Designing a minibinder for a Streptomyces GH3 family protein

The starting design is a 77-residue helical minibinder that rests mainly on its first two helices. Its target is a GH3 family domain-containing protein from Streptomyces melanogenes, possibly a single domain of it. All structures and binding effects here are a model's predictions, not measurements.

Target: LSNTAGERLRDAHVLRALTTALAGGGLELRNTACRVRRDGRGTPAYEFALAPHTPWTDDETDRFLGRLDRALGDESPGYRRARAERRLGAPTALRLPADAFARDWQESVAGGIRPTQVKDRLFRQDPAQWRRLTGRTPE

Starting design: SSEEEKEIERIIDEIVLELMEKGSHFQVRLAYLTLGSKFESDADFLRWFLKKVGIKESKYEKMSDEDIERLLKILTN

Modelled complex:
């Protein structure tokens, strides 16, 4: 459950919204995770780390984010309300290499722990985990 | 037997590793949400998915339906 401004998003809400947003045009996504970005003076907003199979253009990314925003609102009345009332900004993207999540997972498995013990979390609010995945910390 | 159980656990680890290279948790969850109900069982779904993403059938053909369904729970948990 992710709830910064009343959106009350669960993993299933976001996964269904992603399915809807991807259905619209031949885009393929290998993996994604998100967090709420609130490290500026602006309204907090969801930031999606996107690892597409092939790099997306800016236009493809913007259209995907528009579809994702609408789909999140369809899944969660709280999200729709938070957006309409400007308590959340529109979702943003950080585009990653196709193998970024695999590399991050491999670092977690270092030292021989079983692959079945590593969680591939959708919501990643912890700054250290986000920085390891993305190579960036938006301060 | 204990040997068979150890072999199945090793196979599960190998499949999970290979799927992580391919984006396993996200892709399997996405496919299951959209297509899972079209299969007669969760085992049928995952066998189809593993073949679709290129896991050799020889790796999982020894697994029972119960083992396959356990693997699906691991991948979607």
């Amino acid at each position: 459950l992710s709830n910064t401004a009343g959106e009350r998003l669960r993993d299933a809400h976001v996964l269904r919204a992603l399915t809807t947003a991807l259905a619209g045009g031949g885009l393929e996504l290998r993996n994604t995770a998100c967090r709420v970005r609130r490290d500026g003076r602006g309204t907090p907003a969801y930031e999606f780390a996107l690892a597409p199979h092939t790099p997306w253009t800016d236009d493809e990314t913007d259209r995907f984010l528009g579809r994702l925003d609408r789909a999140l609102g369809d899944e969660s009345p709280g999200y729709r309300r938070a957006r309409a009332e400007r308590r959340l900004g529109a979702p943003t993207a950080l585009r990653l290499p196709a193998d970024a999540f695999a590399r991050d997972w491999q670092e977690s498995v270092a030292g021989g722990i079983r692959p079945t013990q590593v969680k591939d979390r959708l919501f990643r609010q912890d700054p250290a985990q986000w920085r390891r995945l993305t190579g960036r910390t938006p301060e | 037997s204990s040997e068979e159980e150890k072999e199945i656990e090793r196979i599960i680890d190998e499949i999970v590793l290979e799927l992580m290279e391919k984006g396993s948790h996200f892709q399997v969850r996405l496919a299951y949400l959209t297509l899972g109900s079209k299969f007669e069982s969760d085992a049928d779904f995952l066998r189809w998915f593993l073949k679709k993403v290129g896991i050799k059938e020889s790796k999982y053909e020894k697994m029972s339906d119960e083992d396959i369904e356990r693997l699906l729970k691991i991948l979607t948990n």

Residues are the binder's unless marked as the target's. Helix 1 lies along target Trp105, Arg114 and Pro115, while helix 2 sets Phe26 against target Leu15, Leu18, Leu29, Asn31 and Thr32. Each variant is built on and compared with the working design, the best so far, which changes only when a variant beats it.

1. Problem: Do p.Glu9Tyr and p.Lys22Glu damage the interface? Solution: No, binding likely holds. In helix 1, Tyr9 gives up the salt bridge to target Arg114, while Glu22 makes a backbone hydrogen bond with target Arg30, which lysine only grazed. The changes may cancel, or both may be minor.

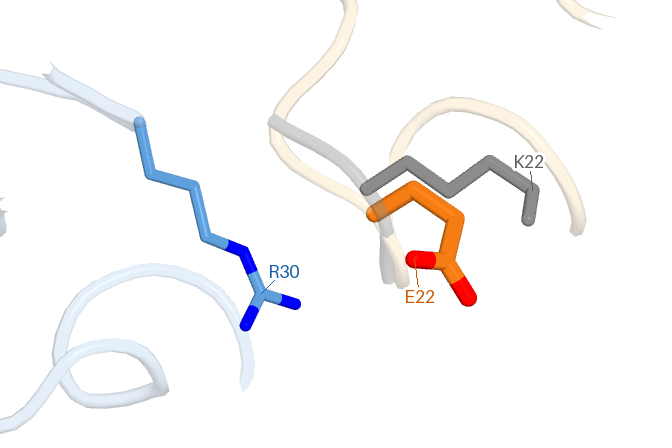
The p.Lys22Glu edit beside target Arg30, with the old side chain gray, the new one orange and target residues blue. Each close-up shows one of several predicted models, with close polar atoms joined by dashes; the text goes by what most predictions agree on, which may be fewer bonds.

2. Problem: How does the variant with p.Phe26Leu and p.Gln27Ser stack up against the working design? Solution: Far behind in predicted binding. The model cannot place it reliably. In helix 2, Phe26 filled a largely hydrophobic patch and Gln27 hydrogen-bonded to the backbone of target Leu29. Shortening both may remove too much support.

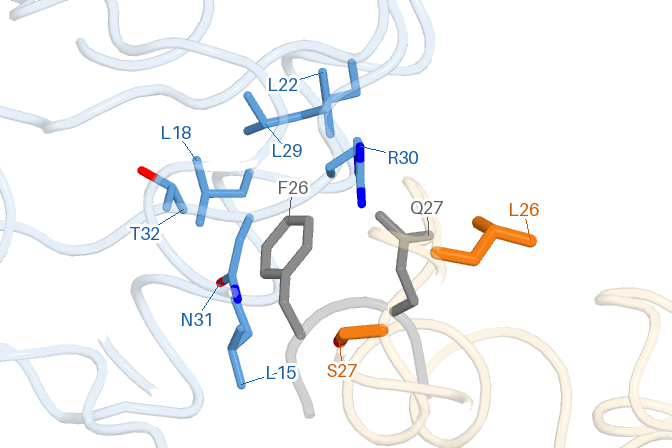
The p.Phe26Leu and p.Gln27Ser edits, laid onto the earlier pose, near target Leu15, Leu18 and Leu29 through Thr32.

3. Problem: Will the variant with p.Glu9Gln and p.Val53Met bind worse? Solution: No, about equally, by prediction. Neutral Gln9 trades the salt bridge for glancing contact with target Arg114 and Thr116. Position 53, in helix 3, stays off the interface.

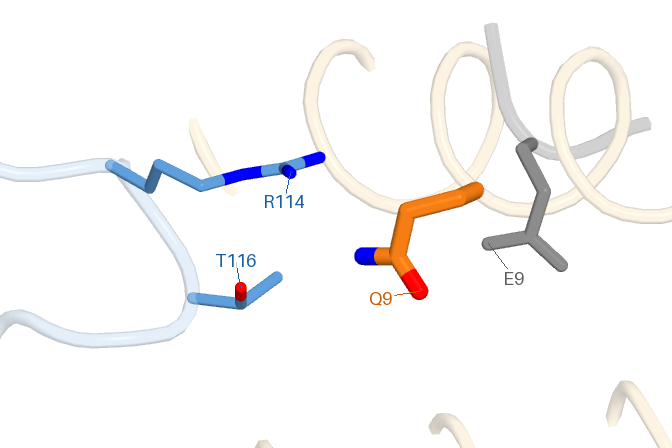
The p.Glu9Gln edit near target Arg114 and Thr116.

4. Problem: How do p.Arg10Glu and p.His25Arg affect the favourability of binding? Solution: It is essentially unaffected in the model. Position 10 makes no lasting contact either way. In helix 2, Arg25 keeps histidine's packing against target Asp120 and reaches the backbone of target Val118 with a hydrogen bond, without evident net benefit.

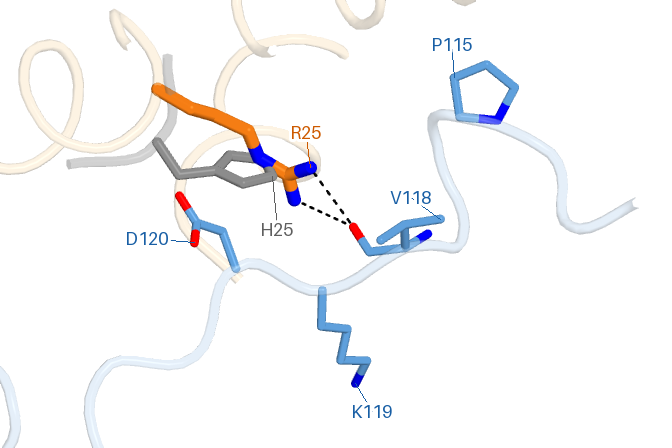
The p.His25Arg edit near target Pro115, Val118, Lys119 and Asp120.

5. Problem: Would you expect p.Glu9Asn to loosen the binder's hold? Solution: No, the predicted hold is about the same. The shorter, uncharged Asn9 only brushes target Arg114. Because this edit comes alone, it suggests the salt bridge is dispensable.

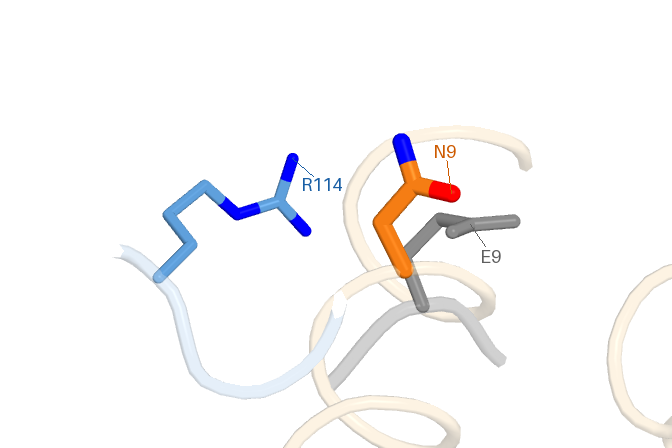
The p.Glu9Asn edit beside target Arg114.

6. Problem: Do p.His25Arg and p.Phe26Leu harm the interface? Solution: No, they likely benefit binding, and both carry forward. Arg25 swaps packing on target Asp120 for a hydrogen bond to the target Val118 backbone. Leu26 covers less than phenylalanine did, keeping target Asn31 and Thr32. Neither edit helped with its earlier partner, so they may work together; leucine alone seems an unlikely explanation for variant 2.

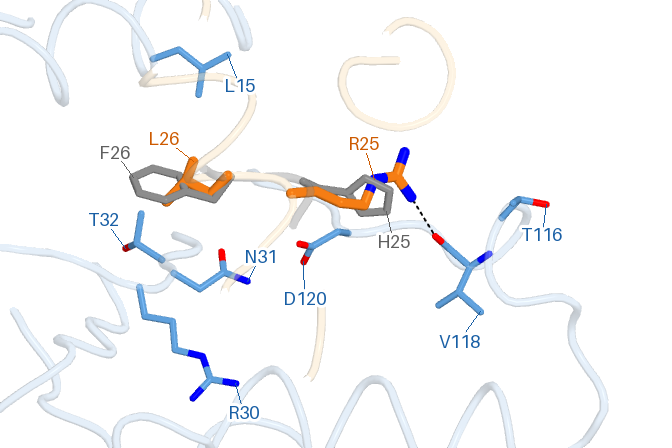
The p.His25Arg and p.Phe26Leu edits near target Asn31, Thr32, Val118 and Asp120.

7. Problem: How does p.Gln27Leu compare with the working design? Solution: Roughly level in computed binding. Gln27 now packs against target Arg30 and hydrogen-bonds to target His53. Leucine cannot make that bond and only skims the area, so the amide appears optional here.

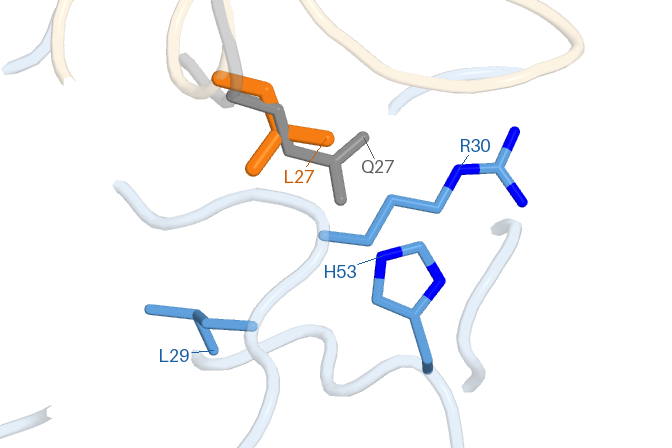
The p.Gln27Leu edit near target Leu29, Arg30 and His53.

8. Problem: Is the variant with p.Glu21Lys and p.Leu26His going to bind worse? Solution: Yes, far worse by prediction, with no dependable bound position. Glu21 made a backbone hydrogen bond with target Arg30, and Leu26 nestled against target Asn31 and Thr32. Lysine might repel the arginine, and polar histidine might suit the patch poorly; either could be responsible.

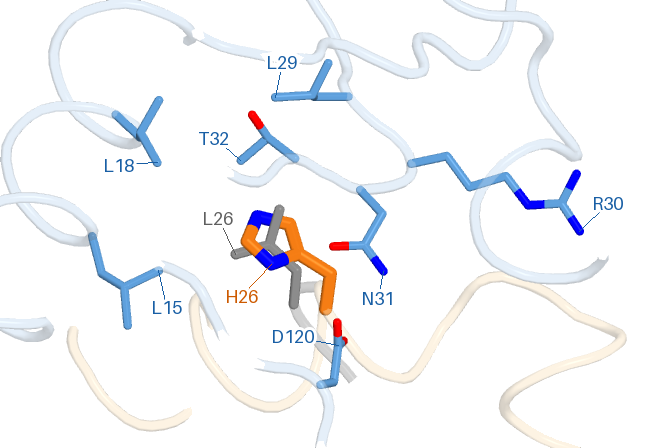
The p.Leu26His edit near target Leu15, Leu18 and Leu29 through Thr32.

9. Problem: What do p.Leu17Phe and p.Gly23Gln do to the favourability of binding? Solution: It is predicted to stay about the same. In helix 1, Phe17 adds target Val109 to leucine's contacts with target Trp105 and Pro115, and Met20 gains target Asp120. Loop position 23 keeps its backbone hydrogen bond with target Arg30. The extra bulk fits but brings no clear reward.

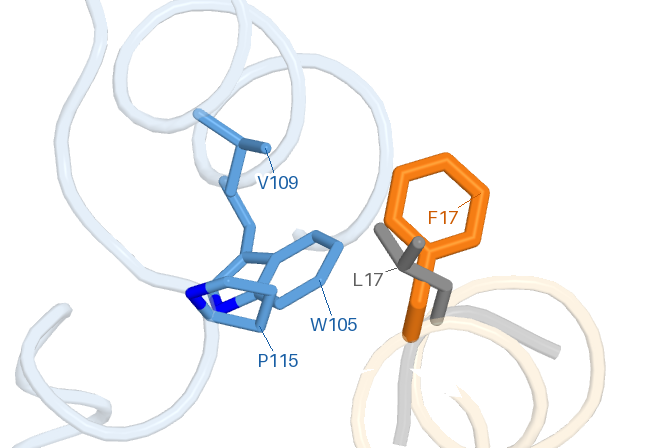
The p.Leu17Phe edit near target Trp105, Val109 and Pro115.

10. Problem: Should p.Ile12Met loosen the binder's hold? Solution: No, it is predicted to tighten it, and Met12 joins the working design. Both residues merely graze target Thr116, but neighbouring Asp13 gains hydrogen bonds to that threonine's side chain and backbone. The benefit may be indirect, with unbranched methionine letting helix 1 seat better.

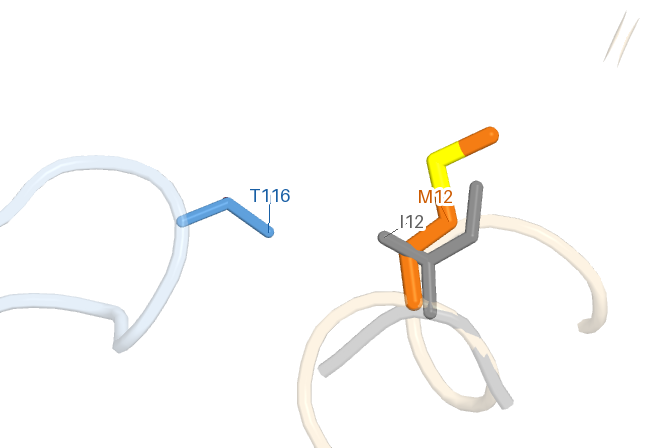
The p.Ile12Met edit beside target Thr116.

11. Problem: Do p.Leu17Ala and p.Leu30Met damage the interface? Solution: No, binding likely benefits, and both are kept. Small Ala17 still meets target Trp105. In helix 2, Met30 extends leucine's contact with target Leu15 to target Leu18 and Thr19. Glu9 and Gln27 gain hydrogen bonds involving backbone atoms, while Asp13, Val16 and Met20 give up some contacts. The binder may be resettling, and neither edit can claim sole credit.

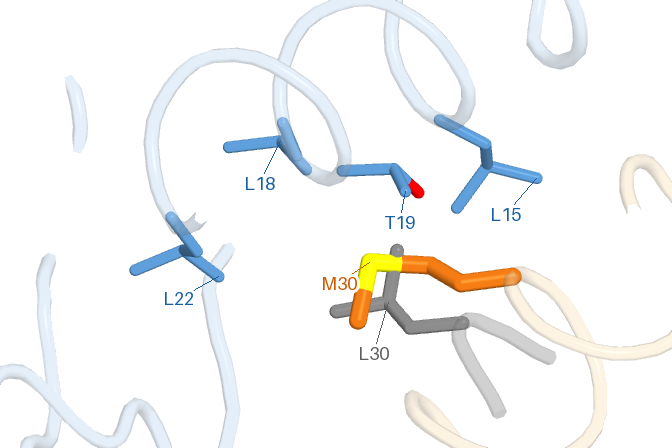
The p.Leu30Met edit near target Leu15, Leu18, Thr19 and Leu22.

12. Problem: How does p.Glu9Ile stack up against the working design? Solution: Roughly level, the model suggests. Isoleucine forfeits the salt bridge and backbone hydrogen bond with target Arg114, and Leu33 slips off target Arg16. Position 9 again seems to matter little.

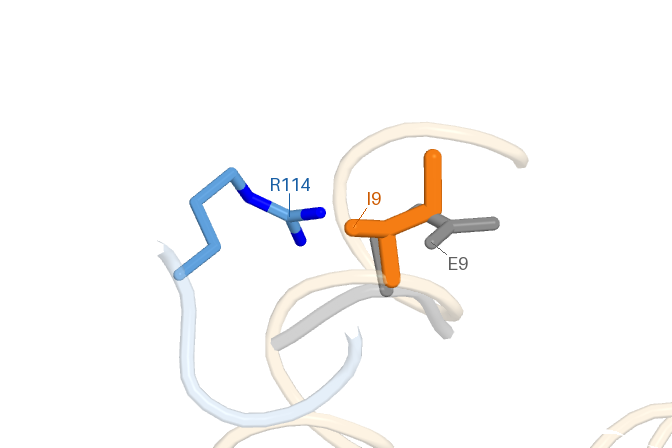
The p.Glu9Ile edit beside target Arg114.

13. Problem: Will the variant with p.Met12Asn and p.Arg25Tyr bind worse? Solution: Yes, worse by prediction. Asn12 still grazes target Thr116. Tyr25 stays against target Asp120 but lacks arginine's charge and its hydrogen bond to the target Val118 backbone. Met20 gains target Ala102, and Leu33 loses target Arg16. Losing Arg25 could explain the decline, as could asparagine's weaker preference for helices.

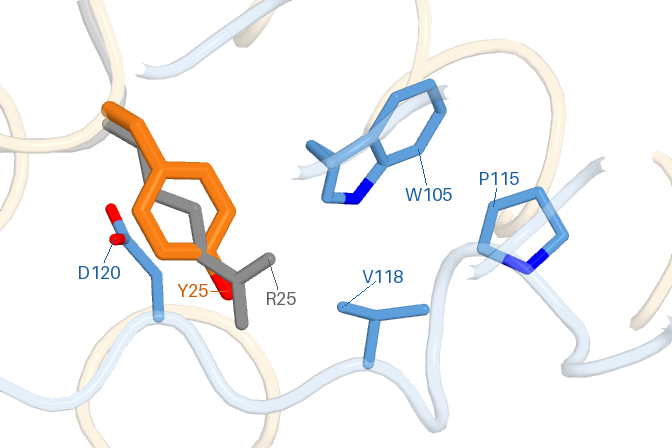
The p.Arg25Tyr edit near target Trp105, Pro115, Val118 and Asp120.

14. Problem: How is the favourability of binding affected by p.Arg29Lys and p.Leu33Val? Solution: It goes up in the model, and both helix 2 edits carry forward. Lys29 retains arginine's packing on target Leu15 and hydrogen bond to the target Asp120 backbone, and adds a salt bridge with that aspartate. Val33 keeps leucine's contacts with target Ala12, Leu15 and Arg16. Met20 gains target Phe101 and Ala102, and Leu26 gains target Thr32, so the smaller pair may allow a closer fit.

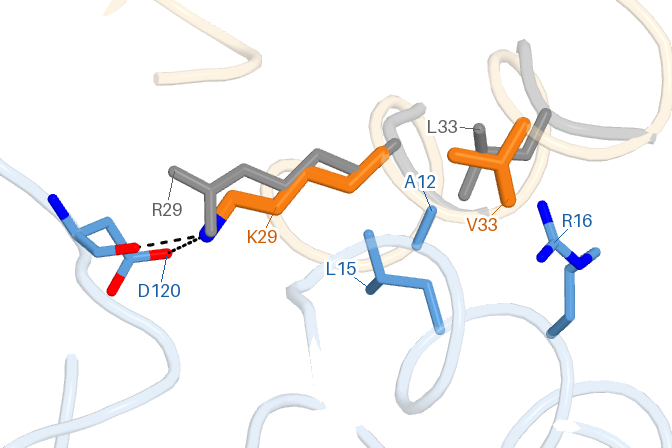
The p.Arg29Lys and p.Leu33Val edits near target Ala12, Leu15, Arg16 and Asp120.

15. Problem: Would you expect p.Glu9Leu and p.Met30Leu to loosen the hold? Solution: No, the computed hold is about unchanged. Leu9 drops the salt bridge but keeps the backbone hydrogen bond with target Arg114. Leu30 retains target Leu15 but loses target Leu18 and Leu22, while Met20 regains a backbone hydrogen bond with target Arg30. Methionine's longer reach appears nonessential.

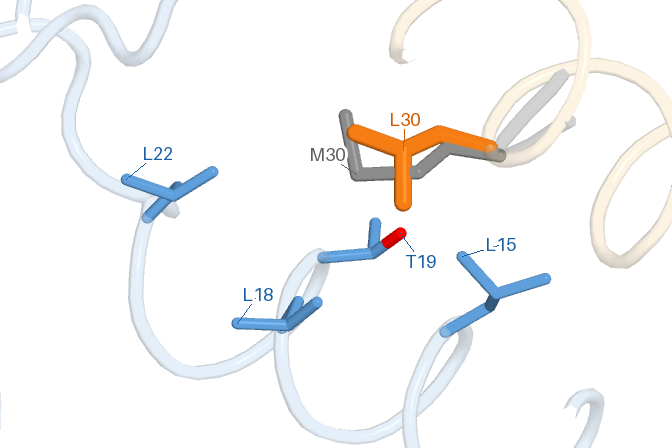
The p.Met30Leu edit near target Leu15, Leu18, Thr19 and Leu22.

16. Problem: Does p.Glu57Lys damage the interface? Solution: No, binding likely holds. This loop position has no lasting target contact with either residue, which probably explains why reversing its charge matters little.

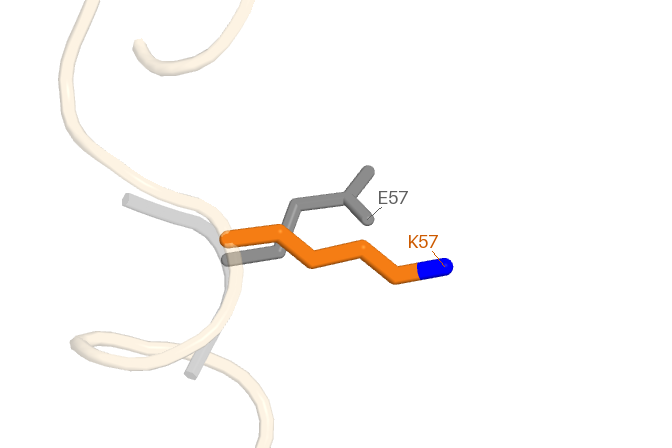
The p.Glu57Lys edit, with no target residue close enough to draw.

17. Problem: How does the variant with p.Val16Tyr and p.Val33Tyr compare with the working design? Solution: Far behind in predicted binding. In helix 1, Tyr16 keeps valine's contacts with target Pro115 and Thr116, adding target Trp105 and a hydrogen bond to the target Val118 backbone. Arg25 gains a salt bridge with target Asp120. However, Tyr33 loses target Arg16, Asp13 loses its bond to the target Thr116 backbone, and Met20 leaves target Phe101 and Ala102. One or both rings may prop the surfaces apart.

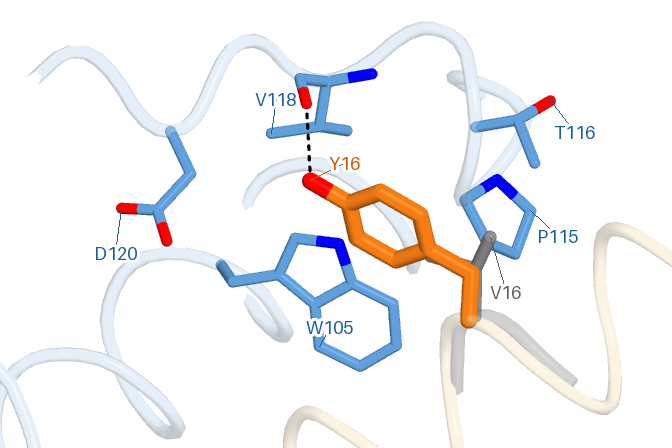
The p.Val16Tyr edit near target Trp105, Pro115, Thr116, Val118 and Asp120.

The best design is variant 14, predicted to bind far better than the start, with a confidently modelled interface. It carries p.Ile12Met, p.Leu17Ala, p.His25Arg, p.Phe26Leu, p.Arg29Lys, p.Leu30Met and p.Leu33Val.

Final design: SSEEEKEIERIMDEIVAELMEKGSRLQVKMAYVTLGSKFESDADFLRWFLKKVGIKESKYEKMSDEDIERLLKILTN

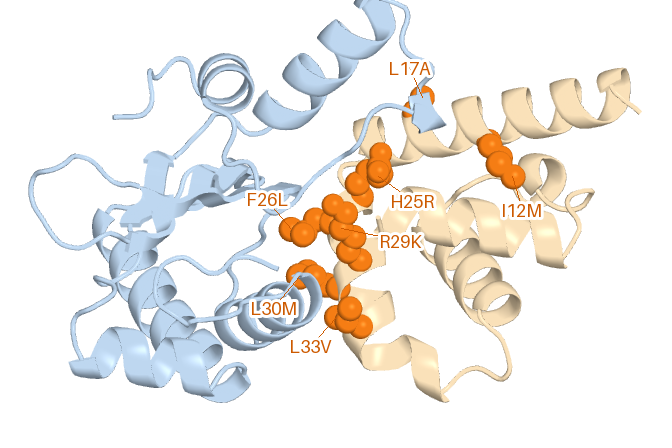
The final complex, with the target pale blue, the binder pale orange and side chains changed from the start as orange spheres.

On helix 1, the predictions favor methionine at 12, beside an Asp13 that bonds to target Arg114 and Thr116. Nonpolar Val16, Ala17 and Met20 cover target Pro115, Trp105 and Phe101. On helix 2, they favor positive side chains at 25 and 29 near target Asp120, leucine at 26 against target Leu29 through Thr32, and modest aliphatic residues at 30 and 33 along the helix bearing target Leu15. Position 9 tolerates varied chemistry, and positions 10, 53 and 57 seem to offer little.

The predictions disfavor tyrosines at 16 and 33, Lys21 with His26, Asn12 with Tyr25, and Leu26 with Ser27 in the starting design, each tested only as a pair. Overall, this target appears to reward a close fit more than added bulk.